The starting design is a 90-residue helical minibinder that lays its second and third helices against a DUF4258 domain-containing protein from Betaproteobacteria.

Target sequence: MSSYKSLSDFEVLQDVRALVRRNRIRFTVHAEERMAERGFDRSQVRDCLSSGFFVERPSLPNRNGVVEYKFNMQAVIDGDTMQVVASLRPDENVVVITVIDSN

Starting binder sequence: DKLKKVVKAAKKHIKTFIKYIKTNKIEDPKDLEEIKEIFKYFDEQMERALKKDSEKILNILKKSLYNLMEQLAEEKKSKKLLKIVKEFKQ

A model of the two together, with the target as the first chain:
Amino acid sequence: MSSYKSLSDFEVLQDVRALVRRNRIRFTVHAEERMAERGFDRSQVRDCLSSGFFVERPSLPNRNGVVEYKFNMQAVIDGDTMQVVASLRPDENVVVITVIDSN
Amino acid sequence: DKLKKVVKAAKKHIKTFIKYIKTNKIEDPKDLEEIKEIFKYFDEQMERALKKDSEKILNILKKSLYNLMEQLAEEKKSKKLLKIVKEFKQ
Repeated sequence: MSSYKSLSDFEVLQDVRALVRRNRIRFTVHAEERMAERGFDRSQVRDCLSSGFFVERPSLPNRNGVVEYKFNMQAVIDGDTMQVVASLRPDENVVVITVIDSN
Repeated sequence: DKLKKVVKAAKKHIKTFIKYIKTNKIEDPKDLEEIKEIFKYFDEQMERALKKDSEKILNILKKSLYNLMEQLAEEKKSKKLLKIVKEFKQ
């Protein structure tokens, strides 16, 4: 069975930026809890996803038929270093899974 | 100082990379502008990392930068651009 071509890291980054700009972003309950614990709000997470860069190359989990890229994006936002762990469904949405204070 | 030299070199490498793509028409103008926008964010994040005096943050940014450049060179099947990027990494 043929599959779609995988996205390069550059294409994943571009799609994340485009989806955040279109407000196609969702937060899990776990992500909201971690944001509250670490003092990050949704605006800061959006800033990280708009201006940050991957810590390591996005991974494509081996799952049945679902195209979903997992990534860890880092940025300096408001003087603090943060990492956003999220998943991308291409041209659909970004789901924020958790946030890490990486100072 | 050391971190300022790292940032200066990375900015020079971005300029060289973009000039090569433009000169050799590797990307059409619309796609080139998208690439420039992404590298503008690299500049901003490198300056923020410099302000924090953080070698750790700068190293992550450098690795991400050169990985993205290499992938683009590979996608466009440009052996010369790939060689240029590998020289950036020493």

All poses and outcomes here come from structure prediction, and none has been measured.

Binder I35, I38 and L68 gather around target F10, which sits on a helix, while binder I38, Y41, F42, Q45, L61 and L68 surround target F53, in a loop. Further along the second helix, binder Q45, R48 and K52 hydrogen bond to the target backbone at V76 and G79. On the third helix, binder Q71 hydrogen bonds to target D9, and binder E75 lies near the like charge of target E11. Each mutant is built on the baseline, the best design so far, and compared with it.

S64N changes a third-helix serine that only grazes target F53 and F54. The mutant comes out far behind in the prediction. No reliable pose emerges, so there are no new contacts to read, though asparagine may be too large for a spot so near the target loop. The starting design remains the baseline.

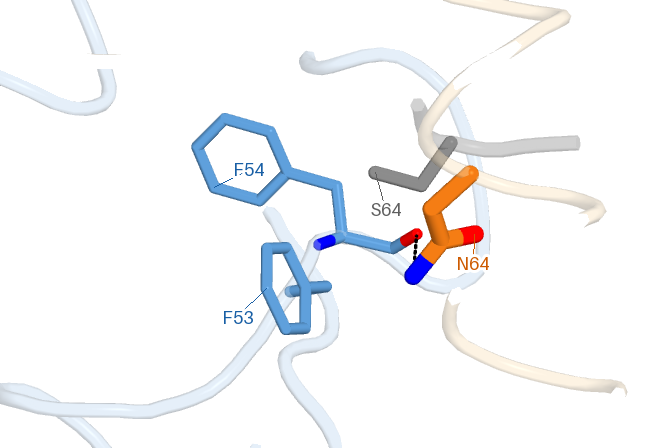
S64N beside target F53 and F54, with the old side chain in gray, the new one in orange and target residues in blue. The close-ups each come from a single predicted structure, whose polar contacts are dashed; the text counts only contacts that most of the models share.

Y41D/I60T replaces a second-helix tyrosine resting on target S51 and F53, and a third-helix isoleucine touching target V55 and Q74. The pair is computed to be favorable. Binder D41 keeps both of the tyrosine's partners and adds a salt bridge to target R17. Binder T60 retains only target V55, and binder I38 trades target Q14 for R17. Pairing an acid with the arginine is a plausible source of the gain, although this mutant cannot separate the substitutions. Both enter the baseline.

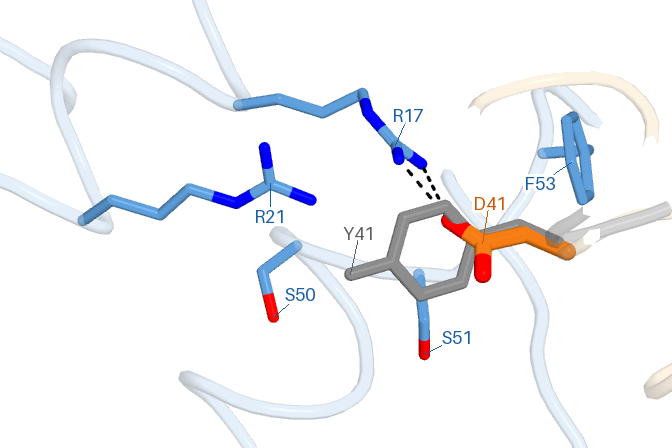
Y41D with target R17, R21, S50, S51 and F53.

S64N is tried on this new baseline, where the serine hydrogen bonds to the backbone of target F54. Asparagine comes out behind in the prediction. It makes the same hydrogen bond, so the contacts do not explain the loss. A preference for a small side chain would fit both backgrounds, and serine stays.

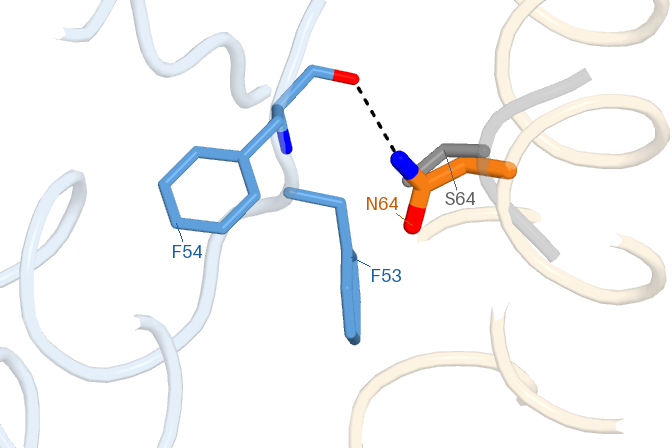
S64N next to target F53 and F54.

F39R/Q45A/S64T alters a phenylalanine with no lasting target contact, the glutamine that lies on target F53 and A75 and bonds to the V76 backbone, and the serine bonded to target F54. The combination is computed to be strongly unfavorable. The binder has no dependable placement. Alanine cannot supply the glutamine's hydrogen bond, threonine adds a branch in what may be a tight space, and arginine puts charge in a formerly hydrophobic position. Any could be responsible, and none is kept.

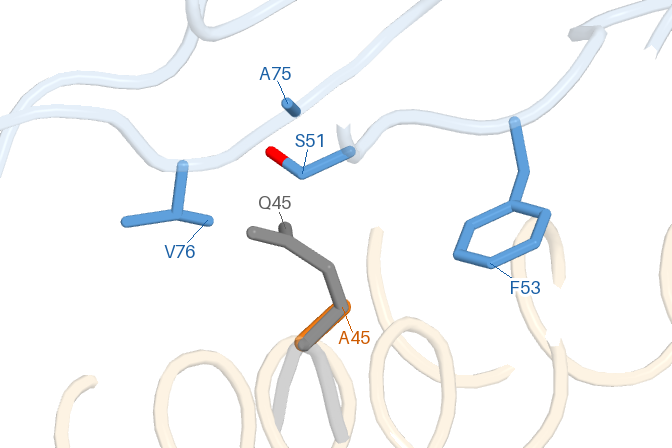
Q45A laid onto the baseline pose, with target S51, F53, A75 and V76.

E37A/R48I changes two second-helix residues: a glutamate salt-bridged to target R21, and an arginine that leans on target V76 and bonds to its backbone. The prediction puts this mutant far behind. Binder A37 has no consistent partner, and I48 touches target V76 without a hydrogen bond. Binder I38 also loses target R17, Q45 loses target F53, and N67 loses a bond to target D9. Removing both charged side chains seems to loosen the wider interface, and the baseline stands.

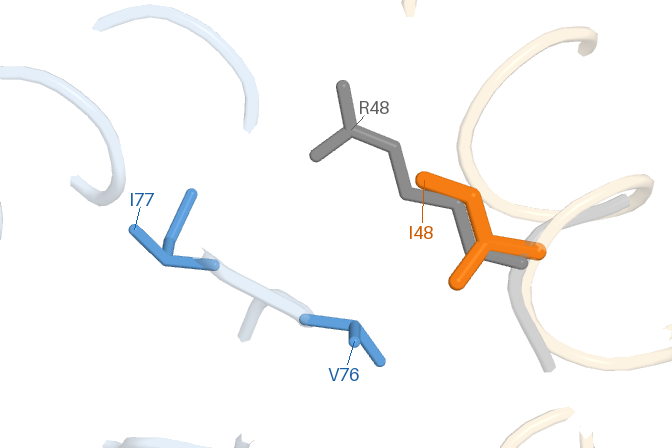
R48I beside target V76 and I77.

I35V/E37Q/F42Y trims the isoleucine on target F10, neutralizes the glutamate paired with target R21, and adds a hydroxyl to the phenylalanine on target F53. This mutant comes out ahead in the prediction. Binder V35 and Y42 keep their predecessors' partners, while Q37 gives up the salt bridge and just brushes target R17. Binder T60 and S64 now meet target F53, and L72 meets target F10, though I38 leaves target F53 and I57 leaves target V76. A better seating of the third helix may account for the gain, with no single substitution identifiable as its cause. All three are carried forward.

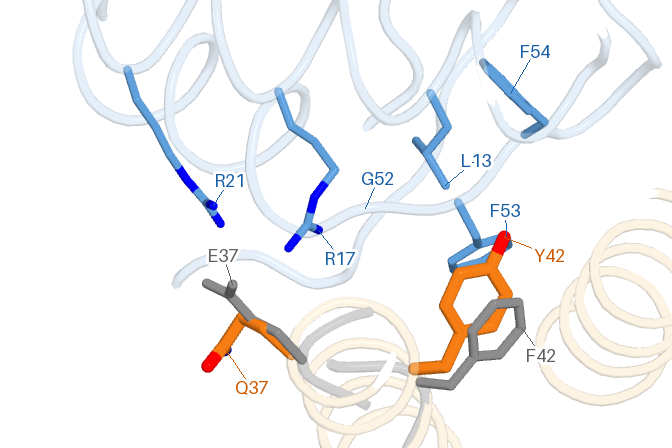
F42Y and E37Q with target L13, R17, R21, G52, F53 and F54.

R48F puts an aromatic ring in place of the arginine that contacts both target V76 and its backbone. It is computed to be unfavorable. The ring still touches the valine but cannot make the hydrogen bond, and binder E34, I38 and I57 lose their packing on target Q14, R17 and T81, respectively. As with isoleucine, hydrophobic contact appears to be a poor replacement for a flexible, positively charged side chain. Arginine is retained.

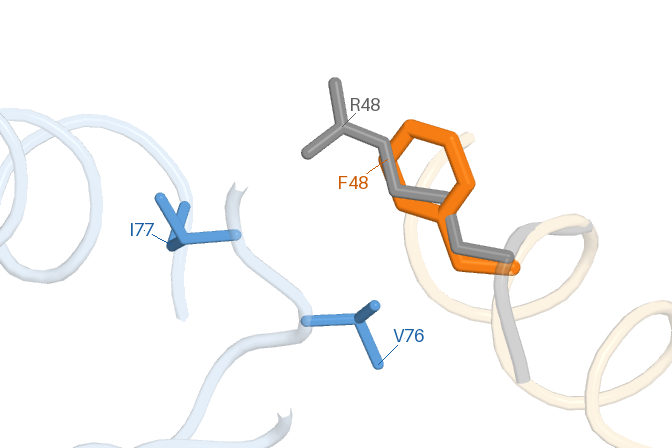
R48F beside target V76 and I77.

I57V/L68E/L72A acts along the third helix, where I57 touches target T81, L68 covers target D9, F10 and L13, and L72 rests on target F10. In the prediction, the mutant falls far behind. The model cannot settle on a bound arrangement. Glutamate would bring charge onto a hydrophobic patch next to the acidic target D9, and the other substitutions remove nonpolar surface. These likely costs cannot be ranked, and all three substitutions are dropped.

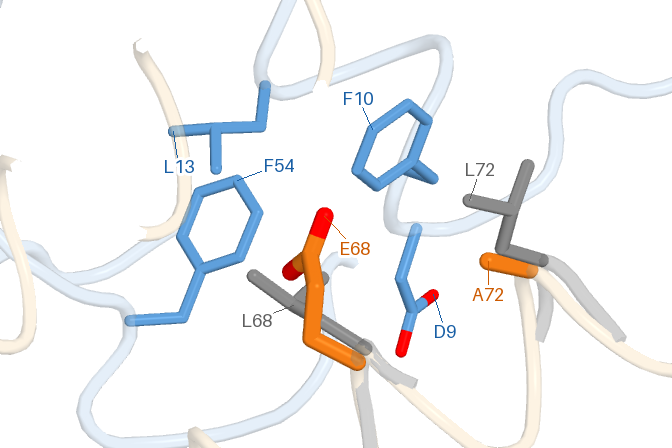
L68E and L72A laid onto the baseline pose, with target D9, F10, L13 and F54.

E34Q/I38V/T60L changes a glutamate bonded to target Q14, an isoleucine against target F10 and R17, and a threonine against target F53 and V55. The computed effect is unfavorable. Binder Q34 scarcely reaches target Q14, V38 touches target F10 and L13, and L60 keeps only target F53. Binder F39 gains target F10, but L72 loses it, and N67 and L68 lose target D9 and L13, respectively. A thinner fit along the target helix may be the cost, and the baseline is unchanged.

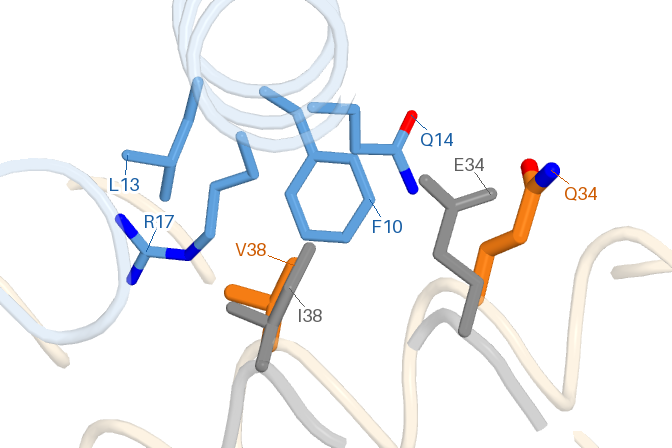
I38V and E34Q with target F10, L13, Q14 and R17.

Q71S shortens the third-helix glutamine that lies against target D9 and bonds to its backbone. Serine comes out ahead in the prediction. It stays against target D9 and hydrogen bonds to target S8 and the backbone of both D9 and F10. Binder E75 gains a bond to target S8 and F39 reaches target F10, while N67 and L68 let go of target D9. The small hydroxyl probably fits closely at the start of the target helix, where exposed backbone amides need partners. Q71S joins the baseline.

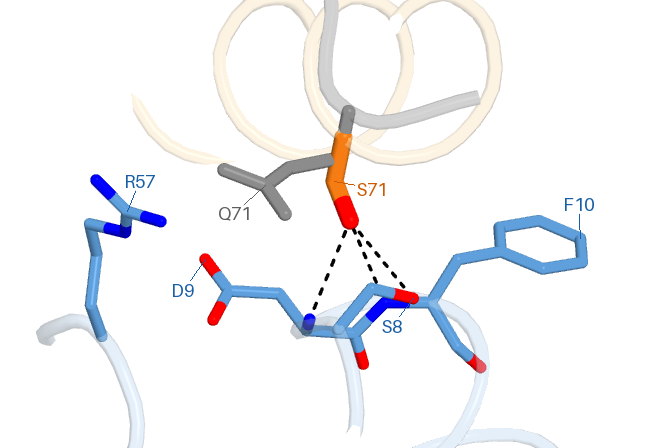
Q71S with target S8, D9, F10 and R57.

E75L replaces a glutamate that bonds to target S8 but also lies against the like-charged target E11. The prediction is essentially level with the baseline. Leucine keeps the contact with target E11 and loses the hydrogen bond, and binder F39 slips off target F10. Relief of repulsion may offset those losses. Glutamate stays.

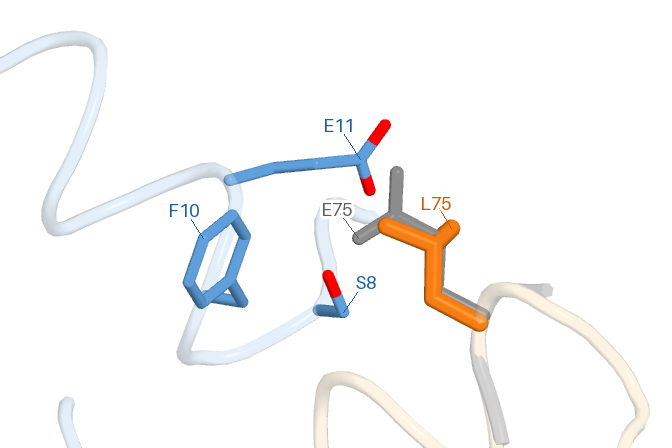
E75L near target S8, F10 and E11.

Q45R/K52R changes the glutamine on target F53, A75 and the V76 backbone, along with a lysine that touches target V76 and bonds to the G79 backbone. Together they are computed to be highly unfavorable. Binder R52 reproduces the lysine's contacts. R45 keeps target A75 and the V76 bond and adds bonds to target S51, but leaves target F53. Binder R48 comes away from target V76 altogether, and I57 from target T81. The bigger side chains may displace their neighbors from the target strands, and neither is adopted.

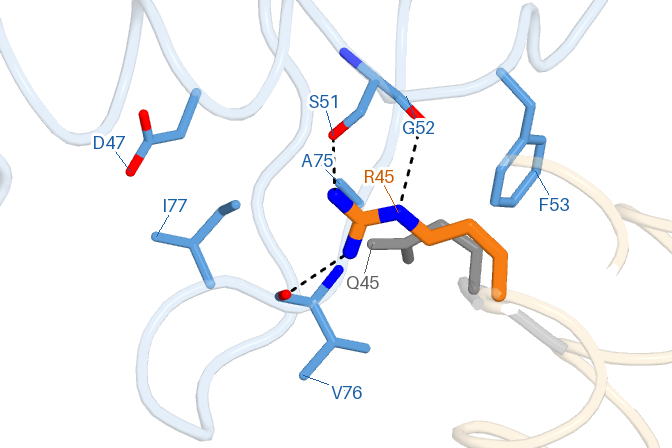
Q45R with target D47, S51, G52, F53, A75, V76 and I77.

Q45Y/L72M tries a ring at the same glutamine position and changes the leucine on target F10. This pair lands far behind in the prediction. Binder M72 still meets target F10. Y45 spreads over target S51, G52, F53, A75 and V76, but hydrogen bonds to S51 in place of the V76 backbone. Binder R48 and K52 stop packing on target V76, and F39 on target F10. Glutamine may have just the right reach here, although it is never replaced alone. The baseline holds.

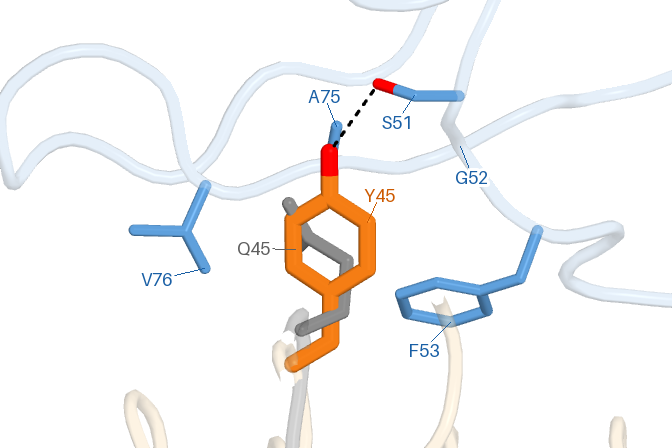
Q45Y against target S51, G52, F53, A75 and V76.

D41M replaces the aspartate that pairs with target R17 and touches target S51. Methionine is computed to be unfavorable. It contacts both residues but cannot form the salt bridge. This lone substitution suggests that the charge pairing matters more than simply filling the space, so aspartate stays.

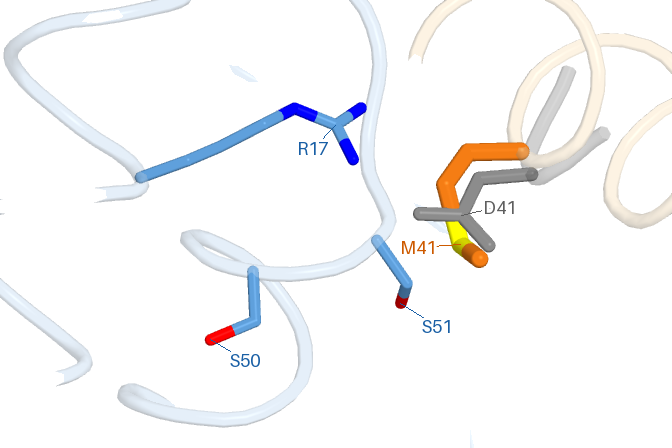
D41M with target R17, S50 and S51.

R48K/L68I swaps the arginine at target V76 and the leucine on target F10 and L13 for close relatives. The computed outcome hardly moves. Binder K48 keeps both the packing and the backbone bond, and I68 adds target D9 and F54 to the leucine's partners. Binder Q45 gains packing on target V76, while F39 loses target F10. Preserving the chemistry seems sufficient, and the extra contacts bring no net gain. Neither substitution is carried forward.

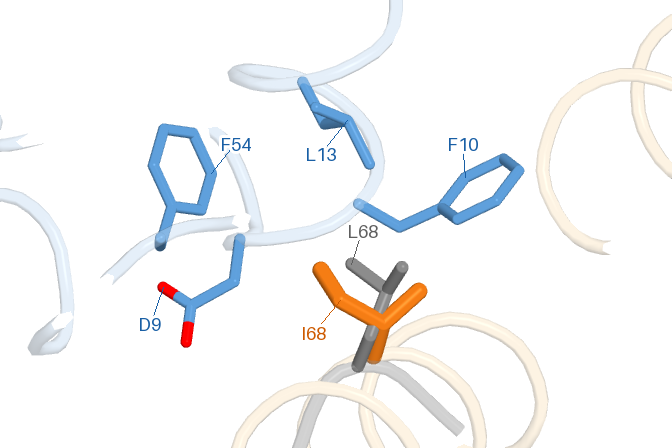
L68I with target D9, F10, L13 and F54.

R48K/N59K combines the same change at target V76 with one at a third-helix asparagine that has no regular target partner. The prediction is again about even. Binder K59 also stays clear of the target, and E34 picks up a salt bridge to target R21. This time K48 touches target V76 without the hydrogen bond, so a long, positive side chain may matter more than that particular bond. The baseline is kept.

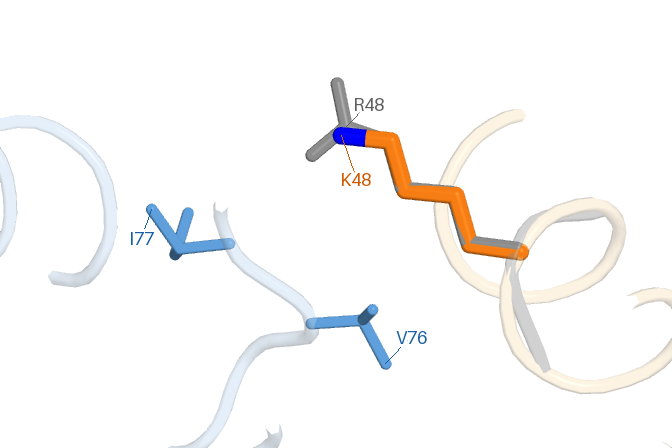
R48K beside target V76 and I77.

Q37E restores the original glutamate where glutamine only skims target R17. There is no appreciable difference in the prediction. The salt bridge to target R21 returns but seems worth little, perhaps because water competes for both charges. Glutamine remains.

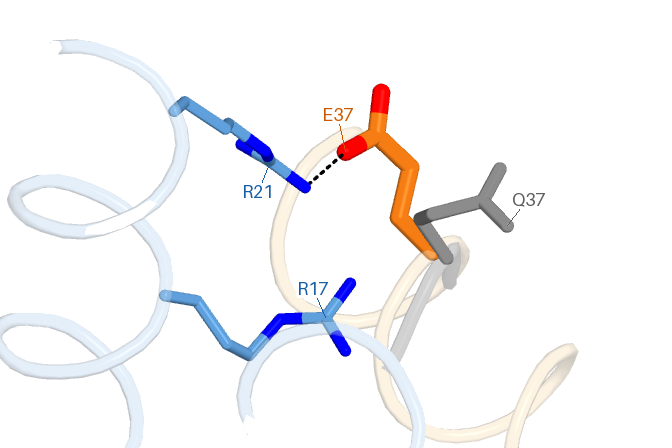
Q37E with target R17 and R21.

S71Y puts a large ring in place of the serine bonded to target S8 and the D9 and F10 backbone. It comes out far behind in the prediction. Tyrosine lies against target D9 and R57 and makes none of those hydrogen bonds. Its hydroxyl is probably too far from the binder helix to do the serine's job, so serine is retained.

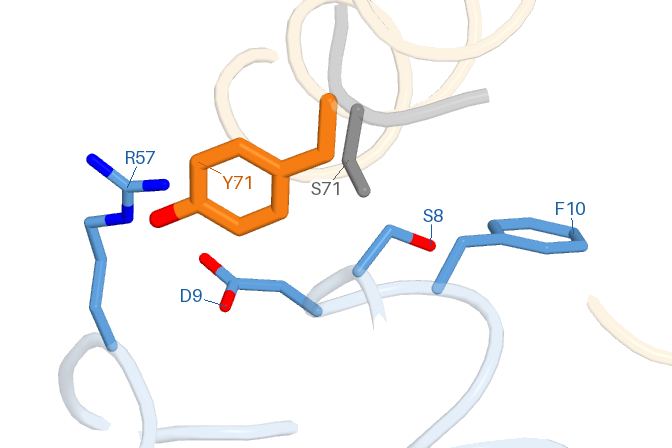
S71Y with target S8, D9, F10 and R57.

The best design overall carries I35V/E37Q/Y41D/F42Y/I60T/Q71S. It comes out far ahead of the starting design in the prediction, with a confidently modelled interface.

Final binder sequence: DKLKKVVKAAKKHIKTFIKYIKTNKIEDPKDLEEVKQIFKDYDEQMERALKKDSEKILNTLKKSLYNLMESLAEEKKSKKLLKIVKEFKQ

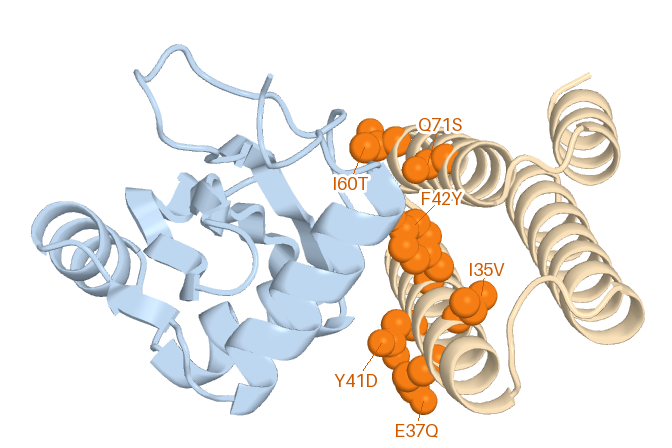
The final complex, with the target in pale blue, the binder in pale orange and the side chains that differ from the start as orange spheres.

For this target, the predictions favor a binder that covers both exposed phenylalanines. Binder V35, I38, F39, L68 and L72 give target F10 a hydrophobic surround, while Y42, Q45, T60, L61 and S64 enclose target F53. Around that core, the clearest preferences are an acid at binder position 41 for target R17, serine at 71 for target S8 and the adjoining backbone, and a small serine at 64 for the target F54 backbone. Along target V76 and G79, the favored arrangement is glutamine at binder position 45, arginine or lysine at 48, and lysine at 52.

Binder positions 37 and 75 tolerate the loss of their acid, and isoleucine appears acceptable at 68. The predictions argue against more bulk at 64 or 71 and against hydrophobic replacements at 41 or 48. With less certainty, because these changes come only in combination, they also argue against replacing binder Q45 and against charging or shrinking the leucines over target F10.